An arginine on a loop stood out at this site on the HIRAN domain-containing protein from Microbacteriaceae, flanked by other arginines, a helical tyrosine and a patch of alanines. The designs against it were helical minibinders of 88 residues. Every structure here was computed, and every verdict on binding was read from those predictions, with nothing measured.

Target sequence: MVKVETVDYSQLRVRDLTHLPAKRLRIRGSYAYLTSNSREMYGATEYLLIREPRNRHDASAIAIYGRQRKVGYVSAAKAASMAPLLDEFTDCDGFVVKGASTSDTSIRLWVDLPSLPELRAYVKRNT

Starting binder: SKIEEAADKVDDLKFEFFESLMKGTFTPKLKKKLLKEAKKTKKSLKKHLKKVKAEMAEEETEETRINKKLLKTQLKNIKELIAEIKAQ

Folding the sequences together gives this model.
Amino acid sequence: MVKVETVDYSQLRVRDLTHLPAKRLRIRGSYAYLTSNSREMYGATEYLLIREPRNRHDASAIAIYGRQRKVGYVSAAKAASMAPLLDEFTDCDGFVVKGASTSDTSIRLWVDLPSLPELRAYVKRNT
Amino acid sequence: SKIEEAADKVDDLKFEFFESLMKGTFTPKLKKKLLKEAKKTKKSLKKHLKKVKAEMAEEETEETRINKKLLKTQLKNIKELIAEIKAQ
């Protein structure tokens, strides 16, 4: 049985990161949230990143939502470096990024995460 | 970094395993491949953890604390994965 966790986007203040140079990375842990995979059912071209600072397994956790449903997480290693930068923004609940759909129907989903230098520069310019 | 690569490999192997179960494409050949790679990854994680602990004994930094925690988490995960694969 997979986990179904949702978020109502209308209740969130979001910051758009889709204009930043980014690297395409696999969404981690999607096998826990998706049952049968149609790229069109779960796959999206935009995803929402939501920090989970109270995640009991990893205080740096960054959850990824597509179509208002949790589809996985940023990798633990990438989240460890990204989370402190995202936490500099105290006026938003989430961050919008691009993602990719492929012709393969699978739980393989991708998000475009800004590189650390680009994200660091963005934080400096906007805080 | 080599630590991040080893940590990411754990999730790649978990993904490949669980996806194959979901799709019904798990074969004895894939089982053998995944076990070989998982055991190699486990050895790599142990090696990195030993090195980080030695570095922390000389000087503890934010980076070494983060790396130690990451390596311990992923070592637990790869051990569990190996057991899951063997049980199939």
């Amino acid at each position: 049985m997979v986990k179904v966790e949702t978020v109502d986007y209308s209740q969130l203040r979001v910051r758009d990161l889709t204009h930043l140079p980014a690297k395409r990375l696999r969404i981690r842990g999607s096998y826990a949230y998706l049952t049968s995979n149609s790229r069109e059912m779960y796959g999206a071209t935009e995803y929402l990143l939501i920090r989970e600072p109270r995640n009991r397994h990893d205080a740096s956790a960054i959850a990824i939502y597509g179509r208002q449903r949790k589809v996985g997480y940023v990798s633990a290693a990438k989240a460890a470096s990204m989370a402190p930068l995202l936490d500099e923004f105290t006026d938003c609940d989430g961050f919008v990024v691009k993602g990719a759909s492929t012709s393969d129907t699978s739980i393989r989903l991708w998000v475009d995460l800004p590189s650390l230098p680009e994200l660091r520069a963005y934080v400096k310019r906007n805080t | 970094s080599k630590i991040e690569e080893a940590a990411d490999k754990v999730d790649d192997l978990k993904f490949e395993f669980f996806e194959s179960l979901m799709k019904g494409t798990f074969t004895p050949k894939l089982k053998k491949k995944l076990l070989k790679e998982a055991k190699k990854t486990k050895k790599s994680l142990k090696k990195h953890l030993k090195k980080v602990k030695a570095e922390m004994a000389e000087e503890e930094t934010e980076e070494t604390r983060i790396n130690k925690k990451l390596l311990k988490t992923q070592l637990k995960n790869i051990k569990e994965l190996i057991a899951e694969i063997k049980a199939q």

That arginine was the target's R28, and it formed salt bridges with D11 and D12 on the binder's first helix. Further along that helix, F15, F18, E19 and M22 covered a surface that included the target's Y31, I107 and R108. The binder's third helix laid I66 and L70 over the target's A76, A77 and A80. Each mutant changed the binder and was compared with the working design, the best one up to that point.

E19W replaced a first-helix glutamate that lay against the target's I107 and paired with R108. The result was a large predicted loss. No reliable binding mode emerged, probably because tryptophan gave up the charge pairing and added considerable bulk.

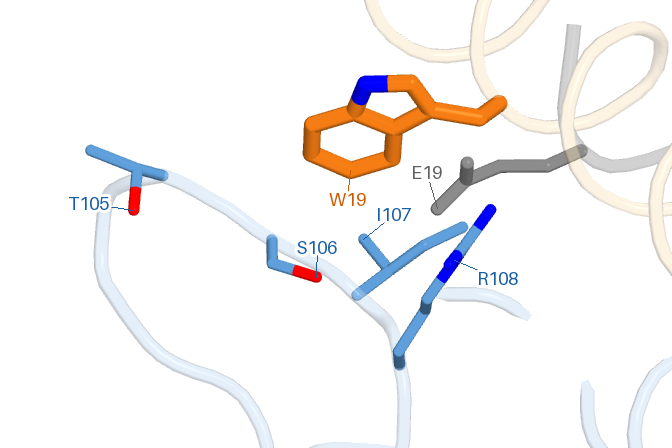
E19W beside the target's I107 and R108, with the old side chain gray, the new one orange and target residues blue. In every panel, a dashed line is a polar contact in that particular model; the text counts only contacts that most of the models share.

E16D shortened a glutamate on the same helix that had no consistent contact with the target. The modelled interaction got weaker, and the binder's placement became uncertain. The contacts did not explain this, though aspartate is generally less suited to a helix.

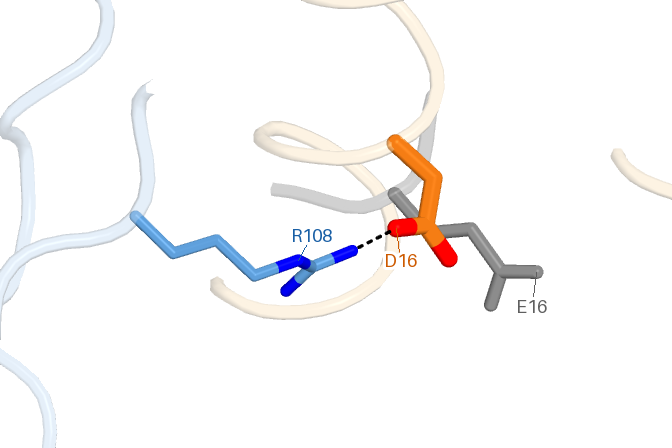
E16D with the target's R108.

E19R reversed the charge of the residue paired with the target's R108. This mutant was expected to be a much weaker binder. It had no dependable pose, and like the tryptophan it suggested that R108 needed an acidic partner here.

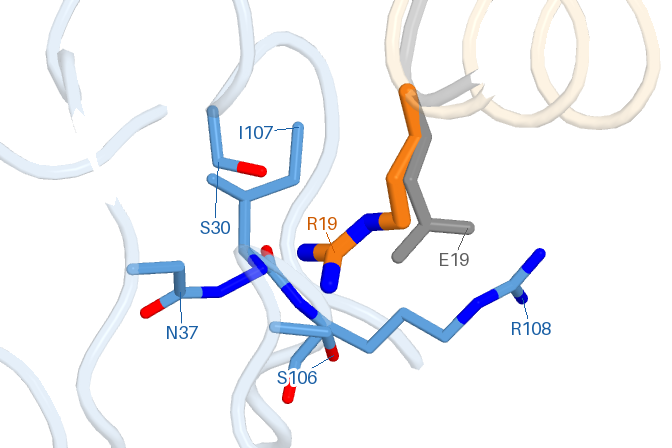
E19R near the target's S106, I107 and R108.

D8N neutralized a first-helix aspartate that only grazed the target's R28, S75 and A77. It was computed to be strongly unfavorable, leaving no convincing complex. Since the shape hardly changed, the negative charge near R28 may have mattered even without a steady salt bridge.

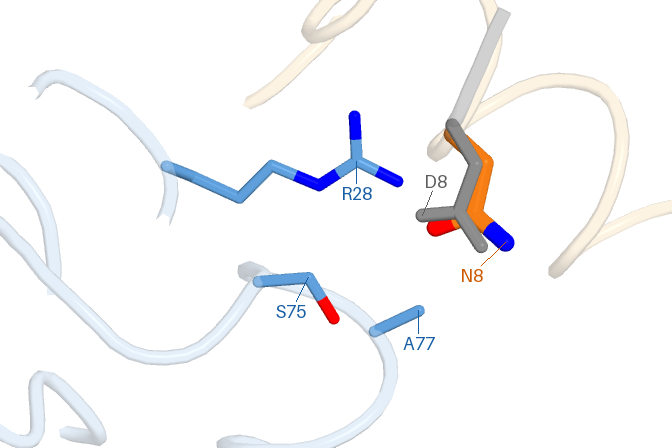
D8N with the target's R28, S75 and A77.

K69E put an acid on the third helix, replacing a lysine with no lasting hold on the target. A large predicted loss followed, and the docking was unresolved. Repulsion from the target's D58, in the nearby loop, was a possibility that no contact confirmed.

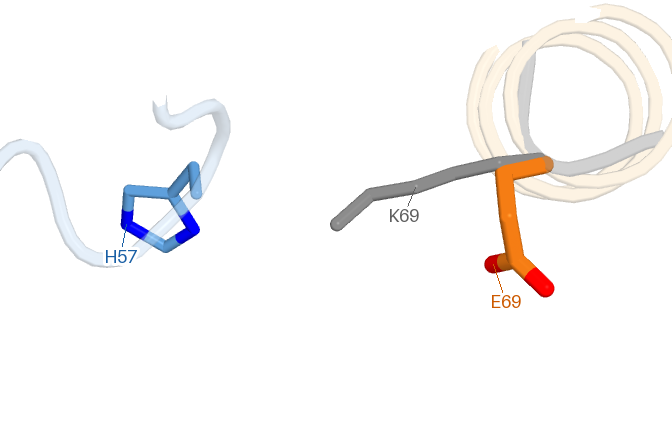
K69E near the target's H57.

M22Q exchanged a first-helix methionine, which rested on the target's T35 and I107, for a polar residue of similar length. The modelled interaction got much stronger, and this became the working design. Glutamine hydrogen-bonded to the target's backbone at Y31, L34 and S36, bonded to the S36 side chain and leaned on Y31, while the binder's F15 lost touch with R26. The amide, both a donor and an acceptor, apparently satisfied polar groups that methionine could only cover.

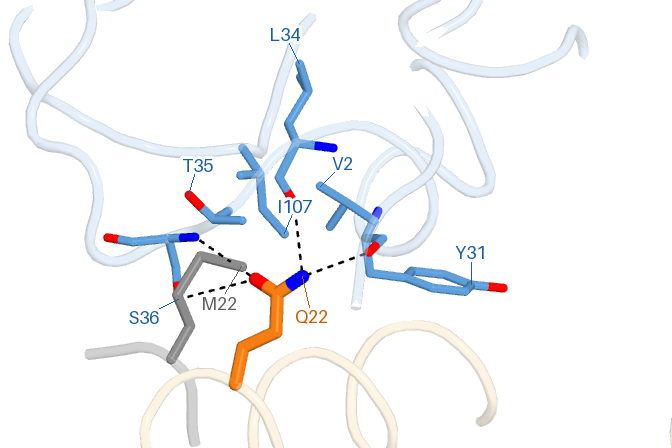
M22Q among the target's Y31, L34, T35, S36 and I107.

N77H, now on the M22Q background, altered a third-helix asparagine with no regular target partner. The mutation was computed to be unfavorable. Histidine found no partner either, but the binder's Q74 came off the target's A76, hinting at an indirect disturbance.

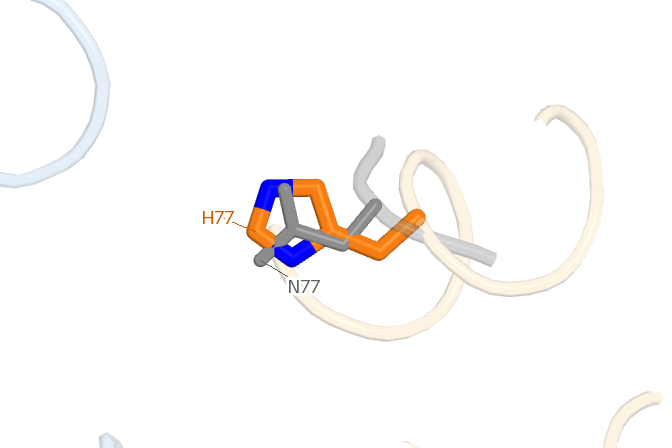
N77H, with no target residue close enough to draw.

D11N removed the charge from an aspartate that lay along the target's R28 and formed a salt bridge with it. The modelled interaction weakened sharply, and no trustworthy pose remained. Asparagine could fill the same space, so the missing charge was the likely cause.

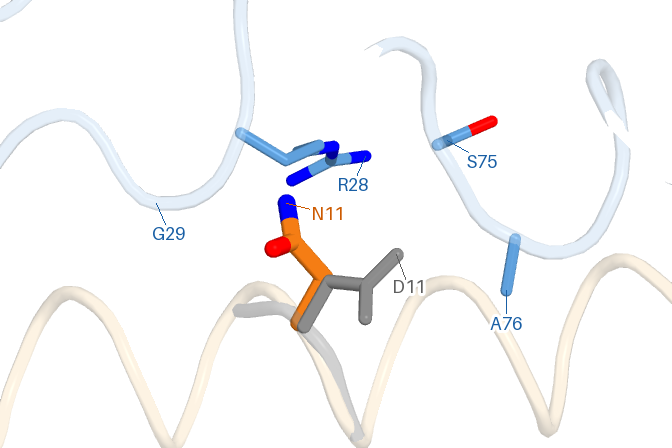
D11N with the target's R28, G29, S75 and A76.

K14I substituted a branched hydrophobe for a first-helix lysine that just brushed the target's Y31. The prediction was a large loss. Yet isoleucine settled against Y31 and the binder's F15 regained the target's R26, so the contacts left the loss unexplained. Extra packing alone was no guide to the outcome.

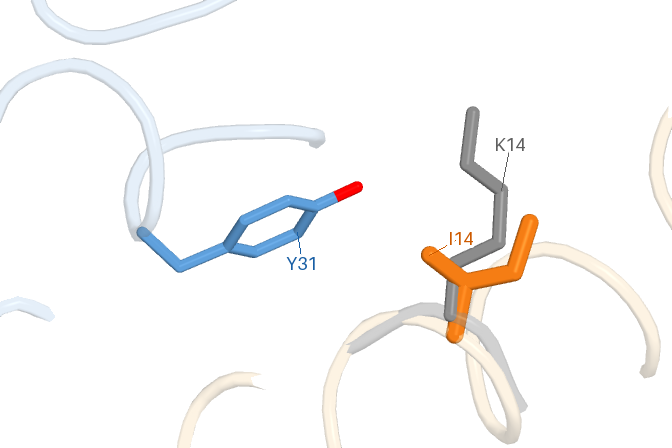
K14I beside the target's Y31.

Q22F placed an aromatic ring where glutamine had bonded to the target's Y31, L34 and S36. A far weaker binder was expected, with no well-defined pose. Phenylalanine could supply none of those hydrogen bonds and may have been too broad for the space.

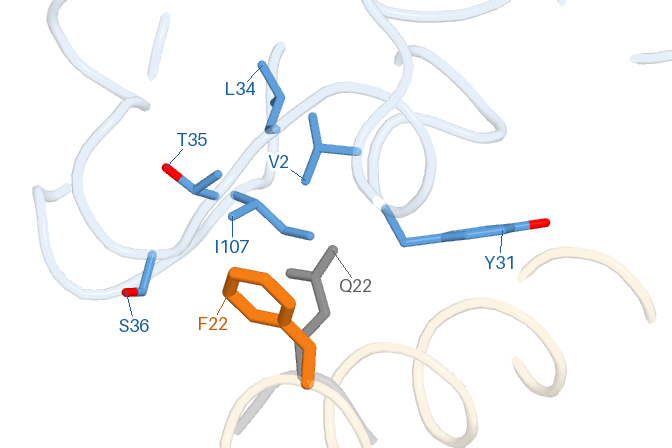
Q22F among the target's Y31, L34, T35 and S36.

Q22Y replaced the same hydrogen-bonding glutamine with a ring bearing a hydroxyl. This too was computed to be highly unfavorable, and the binder could not be placed with confidence. A hydroxyl at the tip of a rigid ring presumably could not match the amide's geometry.

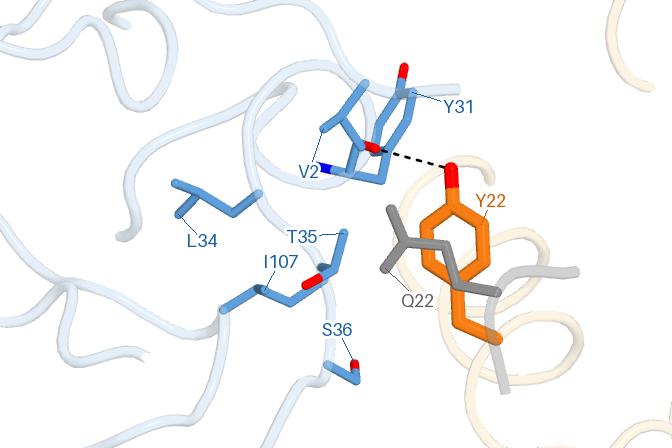
Q22Y among the target's Y31, L34, T35 and S36.

F15M gave a flexible chain to the first-helix position whose ring lay against the target's Y31, I107 and R108. The modelled interaction became much weaker. Methionine kept those neighbors, but the binder shifted, bringing D11 to the target's G29 backbone and K14 onto Y31. The binder's Q22 lost its bonds to the Y31 and L34 backbone, and L70 left the target's A76, which probably outweighed the new contacts.

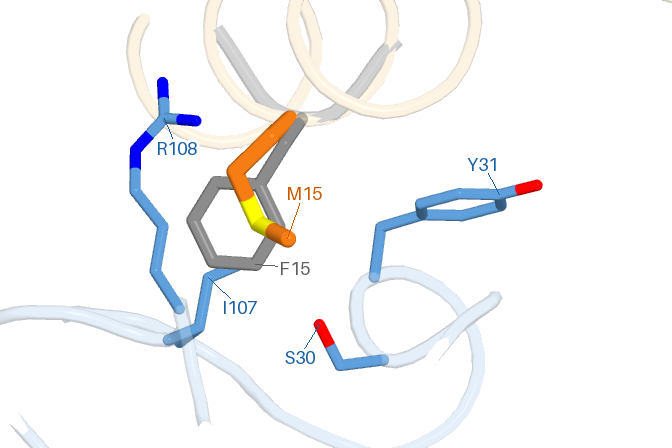
F15M with the target's S30, Y31, I107 and R108.

I66M lengthened the third-helix residue that sat on the target's A80. It brought a large predicted loss and no credible pose. A compact, branched side chain seemed to suit this shallow spot better than a long, flexible one.

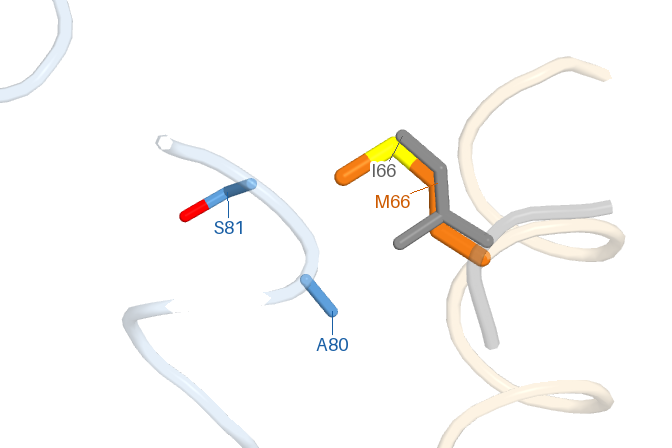
I66M beside the target's A80 and S81.

L70A trimmed the third-helix leucine that covered the target's A76 and A77. The mutant was expected to bind far more weakly. Alanine no longer reached the target, and the binder moved: D12 traded the target's R28 for R108, D11 met G29 and Y31, E4 left A77, and F15 left R108. The leucine had apparently helped hold the whole binder in register.

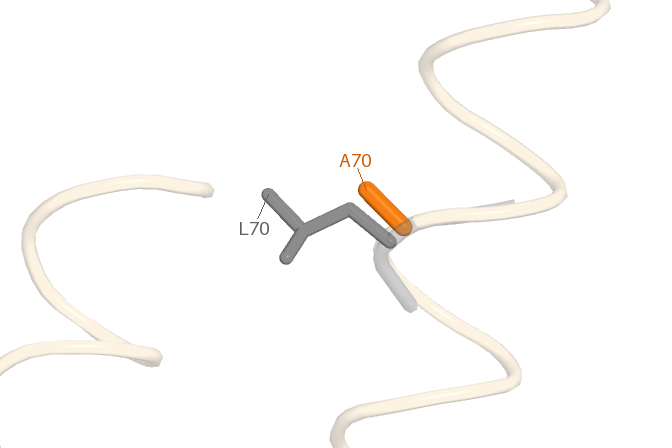
L70A, with no target residue close enough to draw.

D12Y put a large neutral ring in place of an aspartate paired with the target's R28. The computed effect was strongly unfavorable, with no settled binding mode. Lost charge and added bulk could both have contributed.

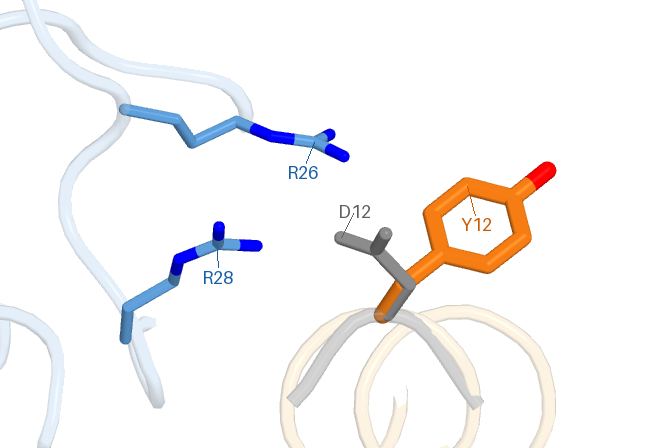
D12Y near the target's R26 and R28.

F15H offered a smaller, polar ring where phenylalanine contacted the target's Y31, I107 and R108. A large loss was predicted, and the complex became doubtful. Histidine probably gave up hydrophobic packing without bringing a charge that could attract the surrounding arginines.

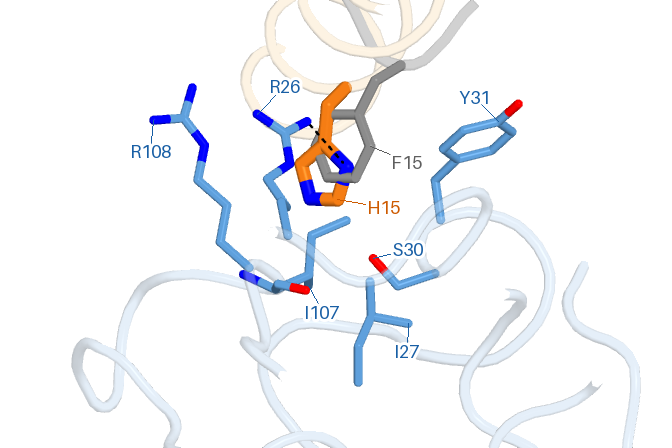
F15H with the target's R26, Y31, I107 and R108.

F15D replaced that same phenylalanine, and its packing against the target's Y31, I107 and R108, with a short acid. The mutant was expected to be a much stronger binder and became the working design, keeping M22Q. Aspartate formed a salt bridge with the target's R28 and a hydrogen bond to the G29 backbone. Meanwhile the binder's E19 gained a salt bridge with R26 and contact with I107, and L70 reached A80. Charge and backbone bonding, which neither methionine nor histidine had delivered, seemed worth more here than the ring.

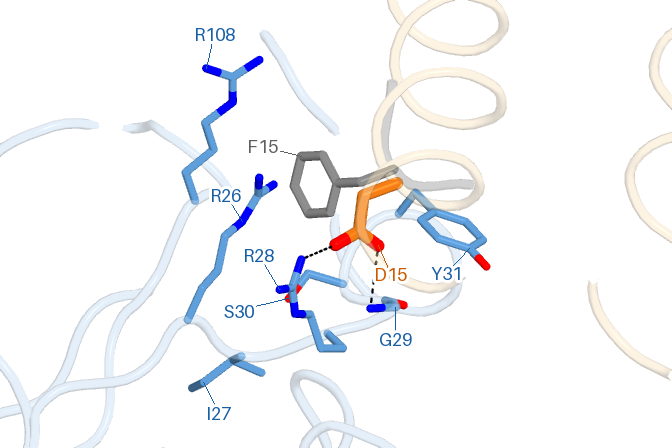
F15D with the target's R26, R28, G29, Y31 and R108.

K9E, made on M22Q+F15D, reversed a first-helix charge that had no steady partner on the target. Predicted binding was essentially unchanged, and the mutation was not kept. The glutamate also made no contact, suggesting that extra negative charge counted only where it was well placed.

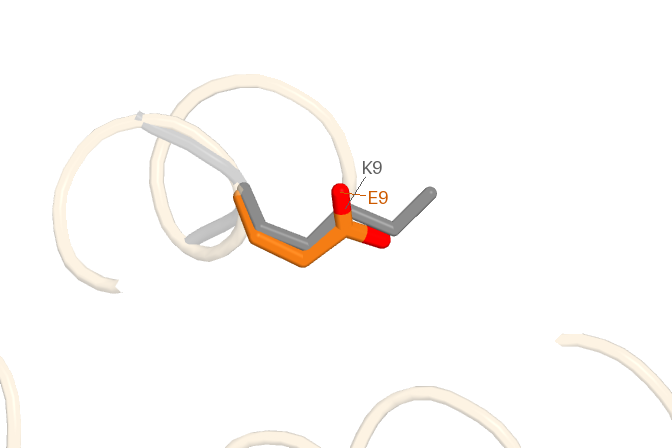
K9E, with no target residue close enough to draw.

K69A cut back the third-helix lysine, which by now skimmed the target's A59 and S60. The modelled interaction stayed about the same, so the working design stood. Alanine made no steady contact. The lysine thus looked dispensable, and the earlier K69E loss may have reflected the added acid, although the backgrounds differed.

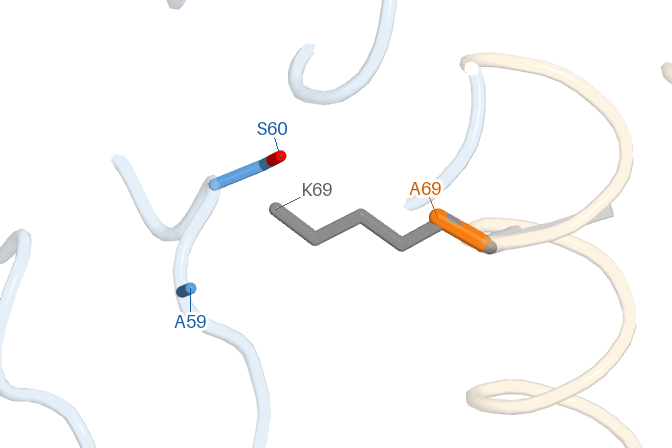
K69A near the target's A59 and S60.

The best design overall was M22Q+F15D, with a confidently modelled interface and a large predicted gain over the start.

Final binder: SKIEEAADKVDDLKDEFFESLQKGTFTPKLKKKLLKEAKKTKKSLKKHLKKVKAEMAEEETEETRINKKLLKTQLKNIKELIAEIKAQ

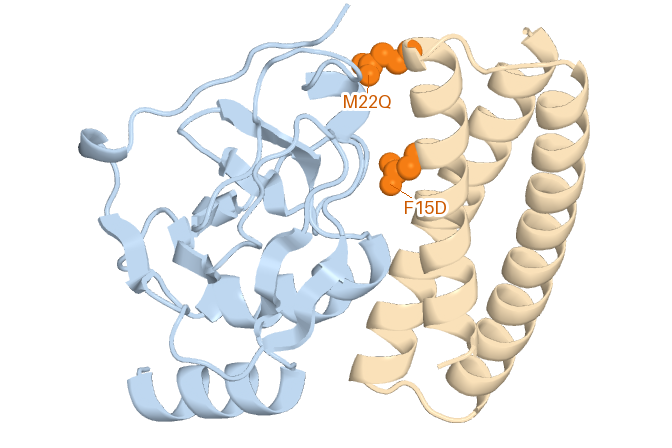
The final complex, with the target pale blue, the binder pale orange and the M22Q and F15D side chains as orange spheres.

For this target, the predictions favored an acidic face on the binder's first helix: aspartates at 11, 12 and 15 around the target's R28, another nearby at 8, and glutamate at 19 between R26 and R108. They also favored side chains that could bond to exposed target backbone, namely D15 at G29 and Q22 at Y31, L34 and S36. Hydrophobic contact was preferred on the third helix, with isoleucine at 66 and leucine at 70 over the target's alanines. The binder's F18 stayed against the target's Y31, but was never tested.

The changes to avoid, by these predictions, were removing or reversing the acids facing the arginines, putting aromatic rings at binder positions 12, 19 or 22, using methionine or histidine at 15, lengthening 66 and shrinking 70. E16D, K14I, K69E and N77H were also disfavored despite making little or no contact to begin with, so a position at the margin could not be assumed free to change.